# Editing a minibinder against beta-hydroxyacyl-ACP dehydratase

The target is beta-hydroxyacyl-ACP dehydratase from Planctomycetota.

Target sequence: MASTILFDLSAIDLSQTICDSRCLDEFLPQTGPMRQCDRISWISEDRRNCVGIKVVRPDEFWCEHHIKGRPLFPGVLMIESCAQCASWLFRARFPALGFLGFLRCENASFRGQVVPGDTFVILVNEIEATPRRFISNVQGIVNGKLVFEAKITGMAI

Starting binder sequence: MTEKEPLKINIDDIKSYEEAQAAVKRIIEHGEKYNDEDQATLFFLKQHLFMLEAFEKKATPEDKEEIRESVKSNLRVLKDNGQLKIN

A model of the two together, with the target as the first chain:
């Protein structure tokens, strides 16, 4: 049983960049290895959907500390990548005052392995948002296949 | 070399915001002390602890209750998917 992809990607040019890494510095507090979203490739006209891109690199901090020759993109970082992209989308519509933090991950499903060299394509569908919080459905796609999905809640104080 | 102590955290027994914060801190400290937890998991939990500390002085009692439940839910997701090792 496979979940439905959140929205149609066929008209979206994933090679486009609307917010690169430097642009993301204005929206996200994470820097260096804490940053797990490399760029935003697309945002919908109503600003409720976006696509983010994470290129999984062989030199990331988590690659060197696990079993030799078998690095897999950790599930916790799939959550983090999606949460960062969802946070960007929220700030693009609701510039939050103060700190915006990840609150909750629900209904997480890890459906496939992701390895260095893969591009982790992040889909965000923001289903609720107020100036104080958002709730978004998120999906991670690699080589056209759904590998991760969840519901993410973020909160601003 | 000190014999590794088991990490004993019952997620269902987390009854307050302060206990949730303490649980996350204990997991991080245990993982760092014994070098036996995935670095990505510790990294994620450190972000979570930072969020808890940032909200502590501004969160209402209602916010703190929601945050407590959210911490429990997140820990359960990580445990059930093999990304966190707790008893």
């Amino acid at each position: 049983m496979a979940s439905t992809i959140l929205f149609d990607l066929s008209a979206i040019d994933l090679s486009q960049t609307i917010c690169d890494s430097r642009c993301l510095d204005e929206f996200l507090p994470q820097t260096g290895p804490m940053r797990q979203c490399d760029r935003i490739s697309w945002i919908s006209e109503d600003r409720r959907n976006c696509v983010g891109i994470k290129v999984v690199r062989p030199d990331e901090f988590w690659c060197e500390h696990h079993i030799k020759g078998r690095p897999l993109f950790p599930g916790v970082l799939m959550i983090e990548s999606c949460a960062q992209c969802a946070s960007w989308l929220f700030r693009a519509r609701f510039p939050a005052l103060g700190f915006l933090g990840f609150l909750r991950c629900e209904n997480a499903s890890f459906r496939g392995q992701v390895v260095p060299g893969d591009t982790f394509v992040i889909l965000v569908n923001e289903i609720e948002a107020t100036p104080r919080r958002f709730i978004s459905n998120v999906q991670g796609i690699v080589n056209g296949k759904l590998v991760f999905e969840a519901k993410i809640t973020g909160m601003a104080i | 070399m000190t014999e590794k102590e088991p990490l004993k955290i019952n997620i269902d027994d987390i009854k307050s915001y302060e206990e949730a914060q303490a649980a996350v801190k204990r997991i991080i400290e245990h993982g760092e002390k014994y070098n036996d937890e995935d670095q990505a998991t510790l990294f994620f939990l450190k972000q979570h602890l930072f969020m808890l500390e940032a909200f502590e002085k501004k969160a209402t009692p209602e916010d703190k209750e929601e945050i407590r439940e959210s911490v429990k839910s997140n820990l359960r997701v990580l445990k059930d998917n093999g990304q966190l090792k707790i008893n």

All structures and binding effects described here are computed, and none has been measured.

## Step 1: Phe55→Leu and Ser70→Ile

With Phe55→Leu in the binder's helix 2 and Ser70→Ile in helix 3, the design ranks worse than the starting sequence, which remains the incumbent. Phe55 spans the target's Phe99, Met155 and Ile157. The smaller leucine keeps only Ile157 of these and picks up Phe102, while Ile70 trades target Leu103 for Phe102. Poorer coverage of the hydrophobic patch around Phe99 may explain the decline.

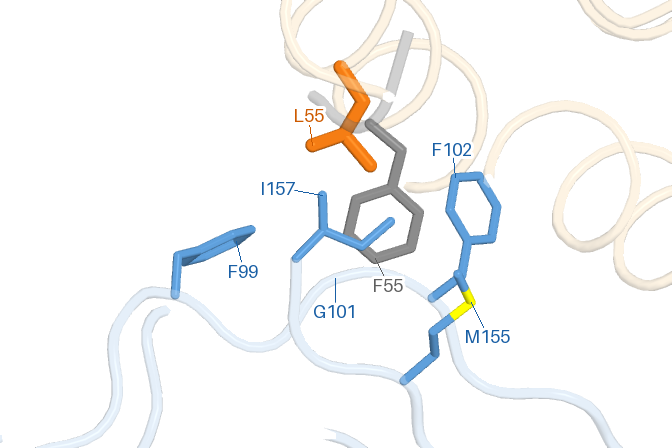
Phe55→Leu near target Phe99, Phe102, Met155 and Ile157, with the old side chain gray, the new one orange and target residues blue. Throughout, dashed lines are the polar contacts of just the one model drawn; the description keeps to bonds found in a majority of the models.

## Step 2: Lys58→Arg and Asn74→Arg

Lys58→Arg in helix 2 and Asn74→Arg in helix 3 sharply decrease predicted affinity. Asn74 hydrogen-bonds to the backbone of target Leu103 and Cys105, a job that suits a short amide able to both donate and accept. The long arginine bonds to the backbone of target Phe102 instead. Arg58 adds a backbone hydrogen bond to target Ile157, so position 74 is the likelier culprit.

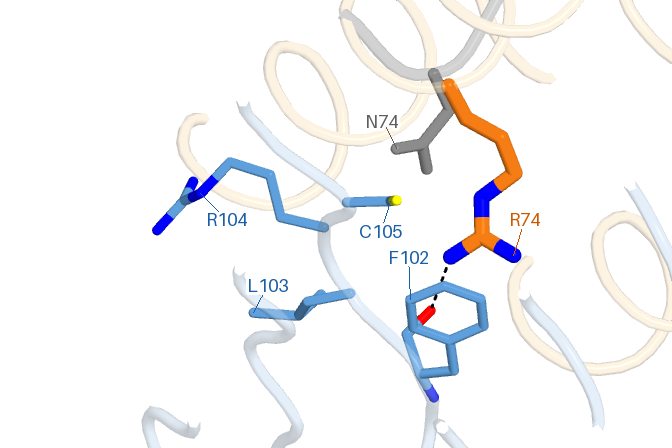
Asn74→Arg beside the target strand from Phe102 to Cys105.

## Step 3: Phe44→Leu and Phe50→Leu

The helix 2 pair Phe44→Leu and Phe50→Leu scores far below the incumbent. Phe44 rests against target Val76, Ile79 and Phe102, and leucine falls short of Ile79. Leu50 only grazes target Phe99, which Phe50 lies against. Both edits keep the hydrophobic character but give up a broad ring, probably leaving a looser fit.

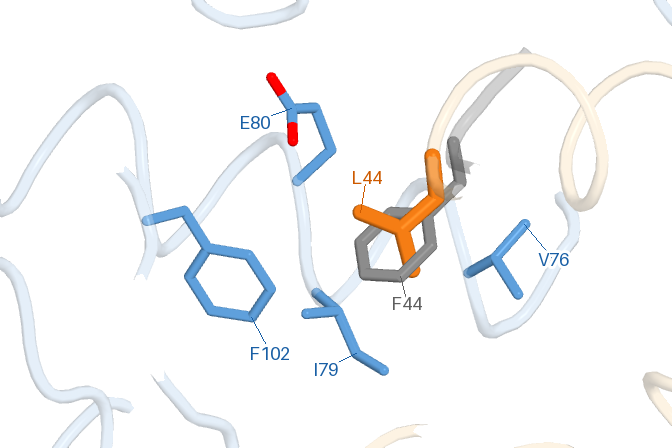
Phe44→Leu among target Val76, Ile79, Glu80 and Phe102.

## Step 4: Asp38→Thr and Phe55→Arg

Combining Asp38→Thr in a loop with Phe55→Arg is predicted to be very harmful. The variant cannot be placed reliably on the target, so its contacts are unknown. Asp38 has no lasting contact to lose, whereas Phe55 covers target Phe99, Met155 and Ile157. A charge on that nonpolar surface is a plausible cause, though the loop edit cannot be excluded.

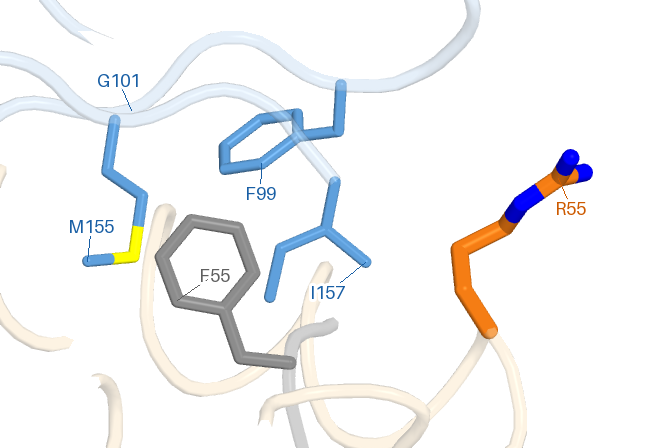
Phe55→Arg, with the variant laid onto the earlier design's pose, near target Phe99, Met155 and Ile157.

## Step 5: Phe44→Leu and Gln83→Val

Phe44→Leu together with the loop edit Gln83→Val ranks far worse. Leu44 now touches only target Val76, losing Ile79 and Phe102. Gln83 lies against target Gly75 and Val76 and hydrogen-bonds to the Val76 backbone. Valine has no polar side-chain group to make that bond and keeps only the nonpolar contact with Val76. Either loss could account for the result.

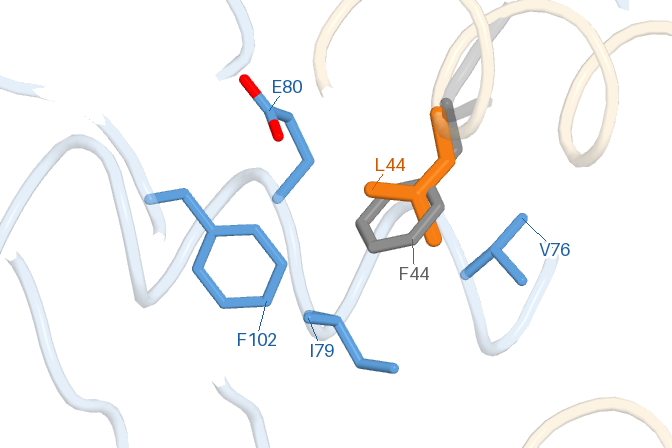
Phe44→Leu with target Val76, Ile79, Glu80 and Phe102.

## Step 6: Asn74→Asp and Leu78→Tyr

With Asn74→Asp and Leu78→Tyr in helix 3, the binder is predicted to bind much more weakly. Aspartate matches asparagine's shape but is charged and cannot donate a hydrogen bond, and the bonds to the backbone of target Leu103 and Cys105 disappear. Tyr78 meets target Val76 as leucine does, but its bulk may help explain why the binder's Gln83 loses its bond to that residue.

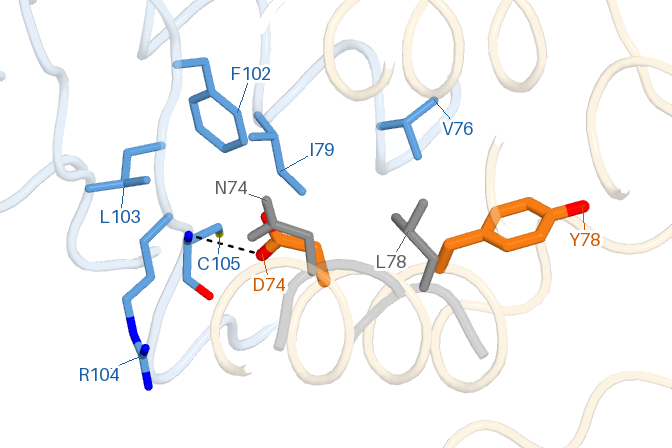
Asn74→Asp and Leu78→Tyr near target Val76, Ile79 and the strand from Phe102 to Cys105.

## Step 7: Glu66→Ser and Asn74→Asp

Predicted affinity decreases steeply with Glu66→Ser and Asn74→Asp, both in helix 3. Glu66 touches target Leu103 and forms a salt bridge with Arg133; short, neutral serine does neither. Asp74 again fails to bond to the target strand. This recurring loss suggests that the amide matters, although position 74 is never changed alone.

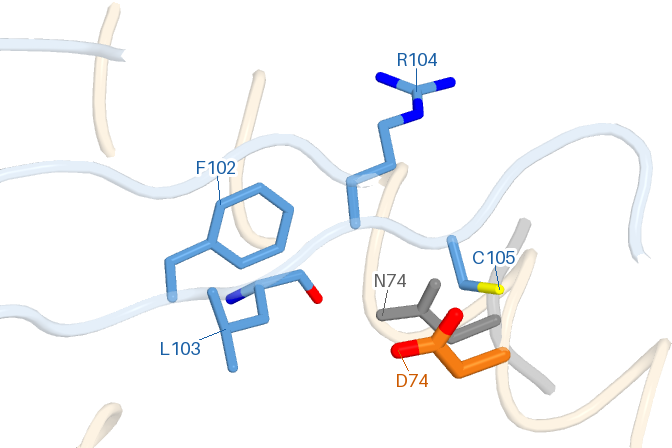
Asn74→Asp facing target Phe102, Leu103, Arg104 and Cys105.

## Step 8: Phe50→Met and Val77→Ile

Phe50→Met in helix 2 and Val77→Ile in helix 3 are predicted to be harmless together, but bring no gain and are not kept. Met50 lets go of target Phe99, while the longer Ile77 settles against target Cys105 and Ala108, which valine only brushes. The effects may cancel, or both may be small. Either way, the ring at position 50 looks dispensable here, which points toward Phe44→Leu in step 3.

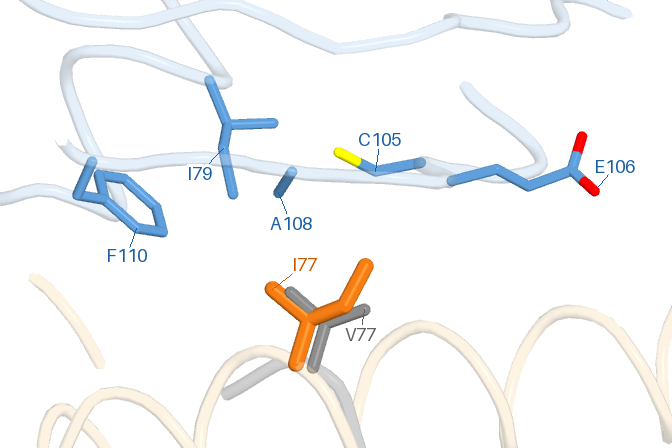
Val77→Ile near target Cys105, Ala108 and Phe110.

## Step 9: Gln39→Arg and Ala59→Gly

The design with Gln39→Arg in helix 2 and Ala59→Gly in a loop ranks about level with the incumbent, which stays. Arg39 exchanges glutamine's contact with target His65 for a hydrogen bond to the backbone of target Phe61. Gly59 gives up only a glancing touch on target Ile157. A new hydrogen bond need not help, perhaps because it must replace bonds to water.

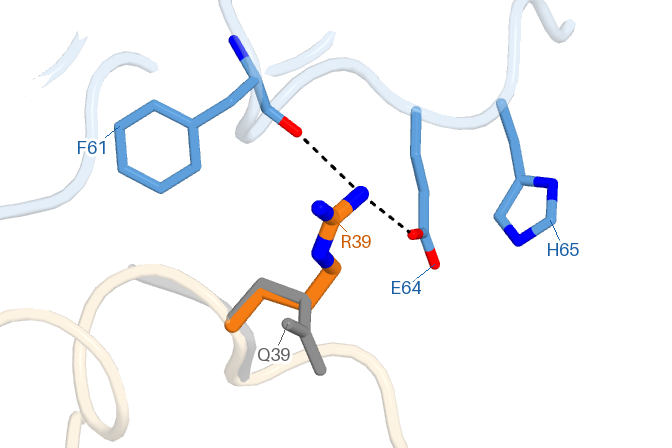
Gln39→Arg near target Phe61, Glu64 and His65.

## Step 10: Ala40→Lys and Phe43→Leu

Ala40→Lys and Phe43→Leu, a turn apart in helix 2, score far below the incumbent. Ala40 fits against target Pro74 and Leu77. Lysine loses Leu77 and stretches across Phe61, Pro74 and Val76, bringing a charge among nonpolar groups. Leu43 keeps target Met34 and Phe61 but loses Pro33. The lysine looks the poorer match, though this pair cannot separate the effects.

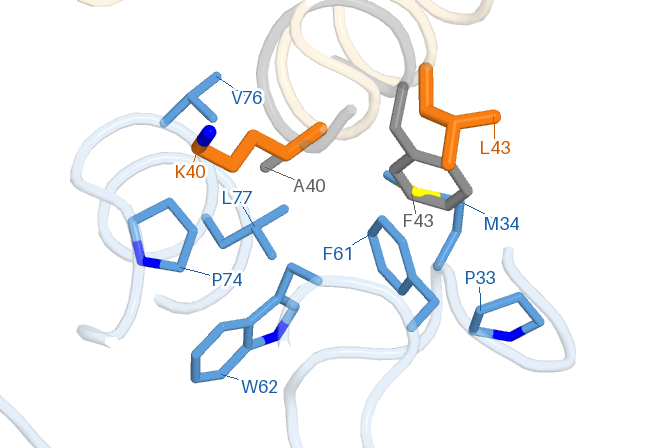
Ala40→Lys and Phe43→Leu among target Pro33, Met34, Phe61, Pro74, Val76 and Leu77.

## Step 11: Ala59→Val and Ile67→Thr

The loop edit Ala59→Val with Ile67→Thr in helix 3 is predicted to bind far more weakly. Val59 reaches target Met155, where alanine only skims Ile157. Thr67 hydrogen-bonds to target Arg104 but abandons isoleucine's hydrophobic contact with Leu103, and the binder's Glu66 loses Leu103 too. Uncovering that leucine may cost more than the polar bond returns, and valine could also strain the loop.

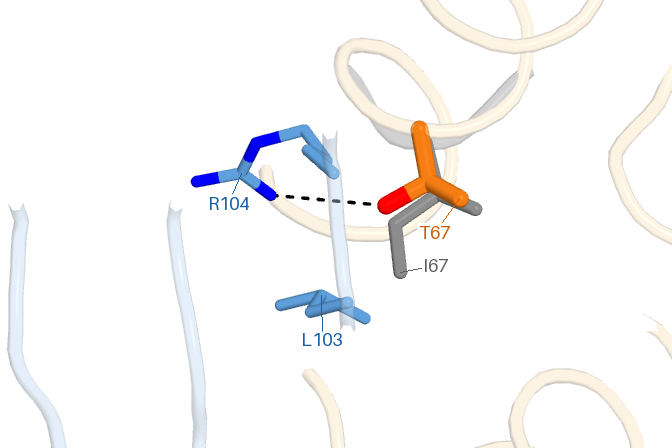
Ile67→Thr beside target Leu103 and Arg104, with the old binder laid onto the new pose.

## Step 12: Ala54→Val and Asp63→Glu

Predicted affinity increases with Ala54→Val in helix 2 and Asp63→Glu in helix 3, and both are carried forward in the new incumbent. Each keeps its partner: Val54 offers more nonpolar surface to target Phe99, and Glu63 holds the salt bridge to target Arg132 with a longer reach. Elsewhere, the binder's Gln47 gains a hydrogen bond to target Gln30, and its Phe43 meets target Glu80. The helices may sit more comfortably, but neither edit can be credited alone.

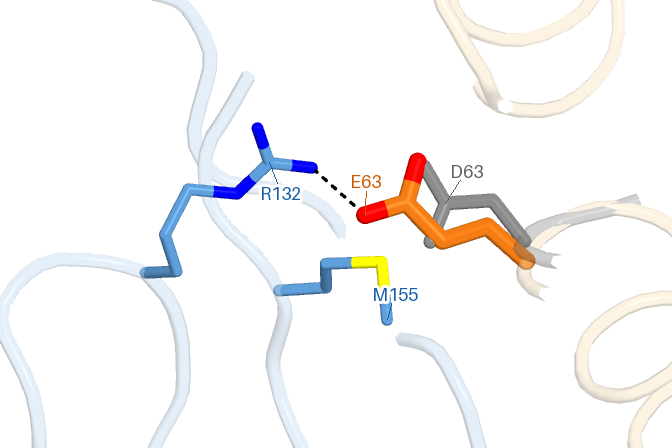
Asp63→Glu near target Arg132 and Met155.

## Step 13: Phe44→Leu and Ala59→Glu

Phe44→Leu paired with Ala59→Glu ranks far worse than the new incumbent. Leu44 once more misses target Ile79, and Glu59 finds no lasting partner. The binder's Val54 and Phe55 also slip off target Phe99. Leucine at position 44 has now fared badly beside three different edits, which suggests that this site needs phenylalanine's reach.

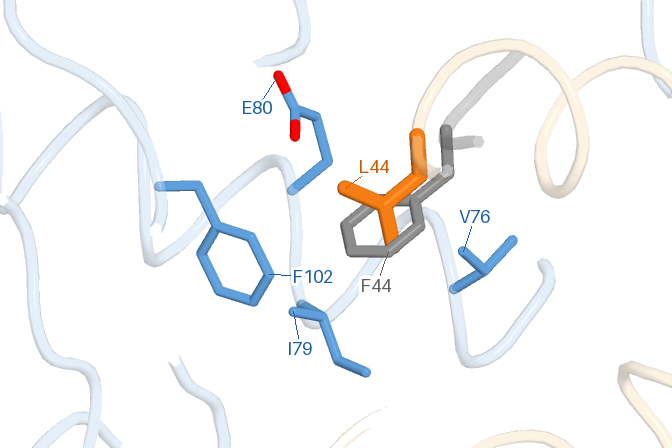
Phe44→Leu beside target Val76, Ile79, Glu80 and Phe102.

## Step 14: Glu66→Met and Asn81→Tyr

In helix 3, Glu66→Met and Asn81→Tyr are predicted to be harmful together. Met66 lies against target Leu103, Arg133 and Met155 but cannot form glutamate's salt bridge. Tyr81 retains asparagine's contact with target Phe110 and adds a hydrogen bond to the backbone of target Ala108. The added contacts may not make up for the lost charge pairing, a loss shared with step 7.

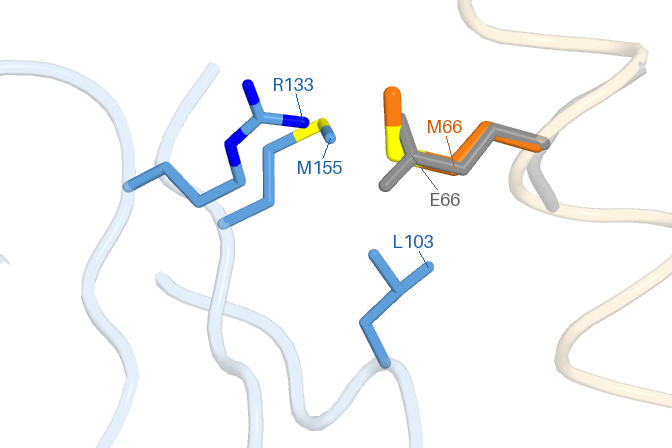
Glu66→Met with target Leu103, Arg133 and Met155.

## Step 15: Phe43→Glu and Ser70→Gly

Phe43→Glu in helix 2 and Ser70→Gly in helix 3 score above the incumbent, and both are carried forward. Phe43 touches target Met34, Phe61, Leu77 and Glu80, of which glutamate keeps only Met34. Gly70 largely withdraws from target Leu103 and Arg104. These losses do not explain the improvement. Removing bulk may let the helices settle, since the binder's Ala40, Met51 and Glu63 newly reach target Phe61, Leu103 and Met155, respectively.

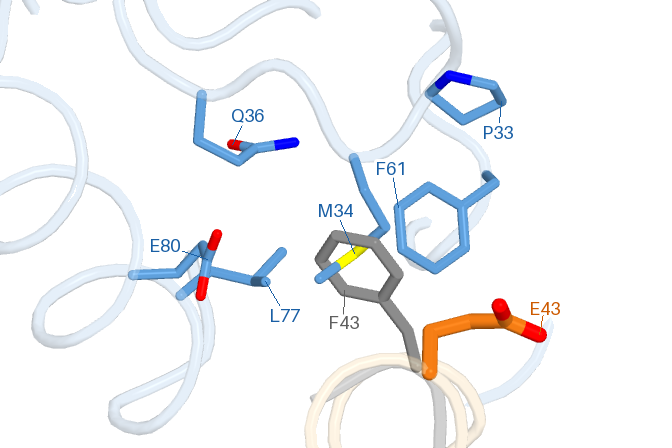
Phe43→Glu near target Met34, Phe61, Leu77 and Glu80.

## Step 16: Gln39→Glu and Ile67→Val

Gln39→Glu in helix 2 and Ile67→Val in helix 3 leave predicted affinity about unchanged and are not kept. Glu39 touches target Phe61 as the incumbent's glutamine does, so this position seems indifferent to charge. Val67 preserves the contact with target Leu103. Valine resembles the threonine of step 11 in shape, which hints that nonpolar character matters more here than exact size.

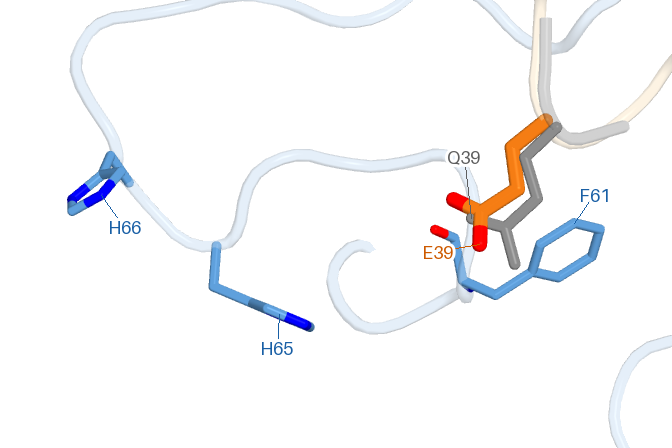
Gln39→Glu near target Phe61, His65 and His66.

## What this target wants from a binder

The best design comes from step 15 and carries Phe43→Glu, Ala54→Val, Asp63→Glu and Ser70→Gly. It ranks far better than the start, and its interface is predicted with confidence.

Final binder sequence: MTEKEPLKINIDDIKSYEEAQAAVKRIIEHGEKYNDEDQATLEFLKQHLFMLEVFEKKATPEEKEEIREGVKSNLRVLKDNGQLKIN

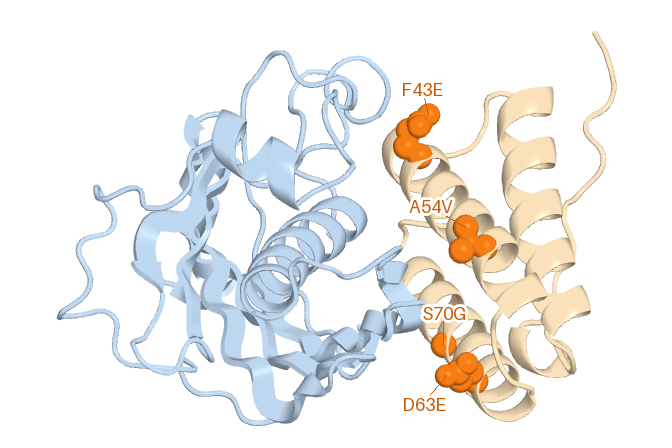
The final complex, with the target pale blue, the binder pale orange and side chains that differ from the start as orange spheres.

Because every edit comes paired, lessons about single positions are inferences. On binder helix 2, the predictions favor large aromatic residues at two sites: Phe44 against target Val76, Ile79 and Phe102, and Phe55 against target Phe99, Met155 and Ile157. The binder's Met51 and Val54 add hydrophobic cover over target Phe99.

On helix 3, they favor Asn74 for bonding to the backbone of target Leu103 and Cys105, acidic residues at 63 and 66 for target Arg132 and Arg133, and isoleucine or valine at 67 for target Leu103. In the loop beyond, Gln83 supplies hydrogen bonds to the backbone of target Gly75 and Val76. Binder positions 39, 50 and 77 tolerate some change, and the favored design does without a ring at 43 or a side chain at 70.

The predictions argue against shrinking Phe44 or Phe55, placing a charge at 40 or 55, enlarging Ala59, making position 67 polar, and giving up the amide at 74 or the salt bridge at 66.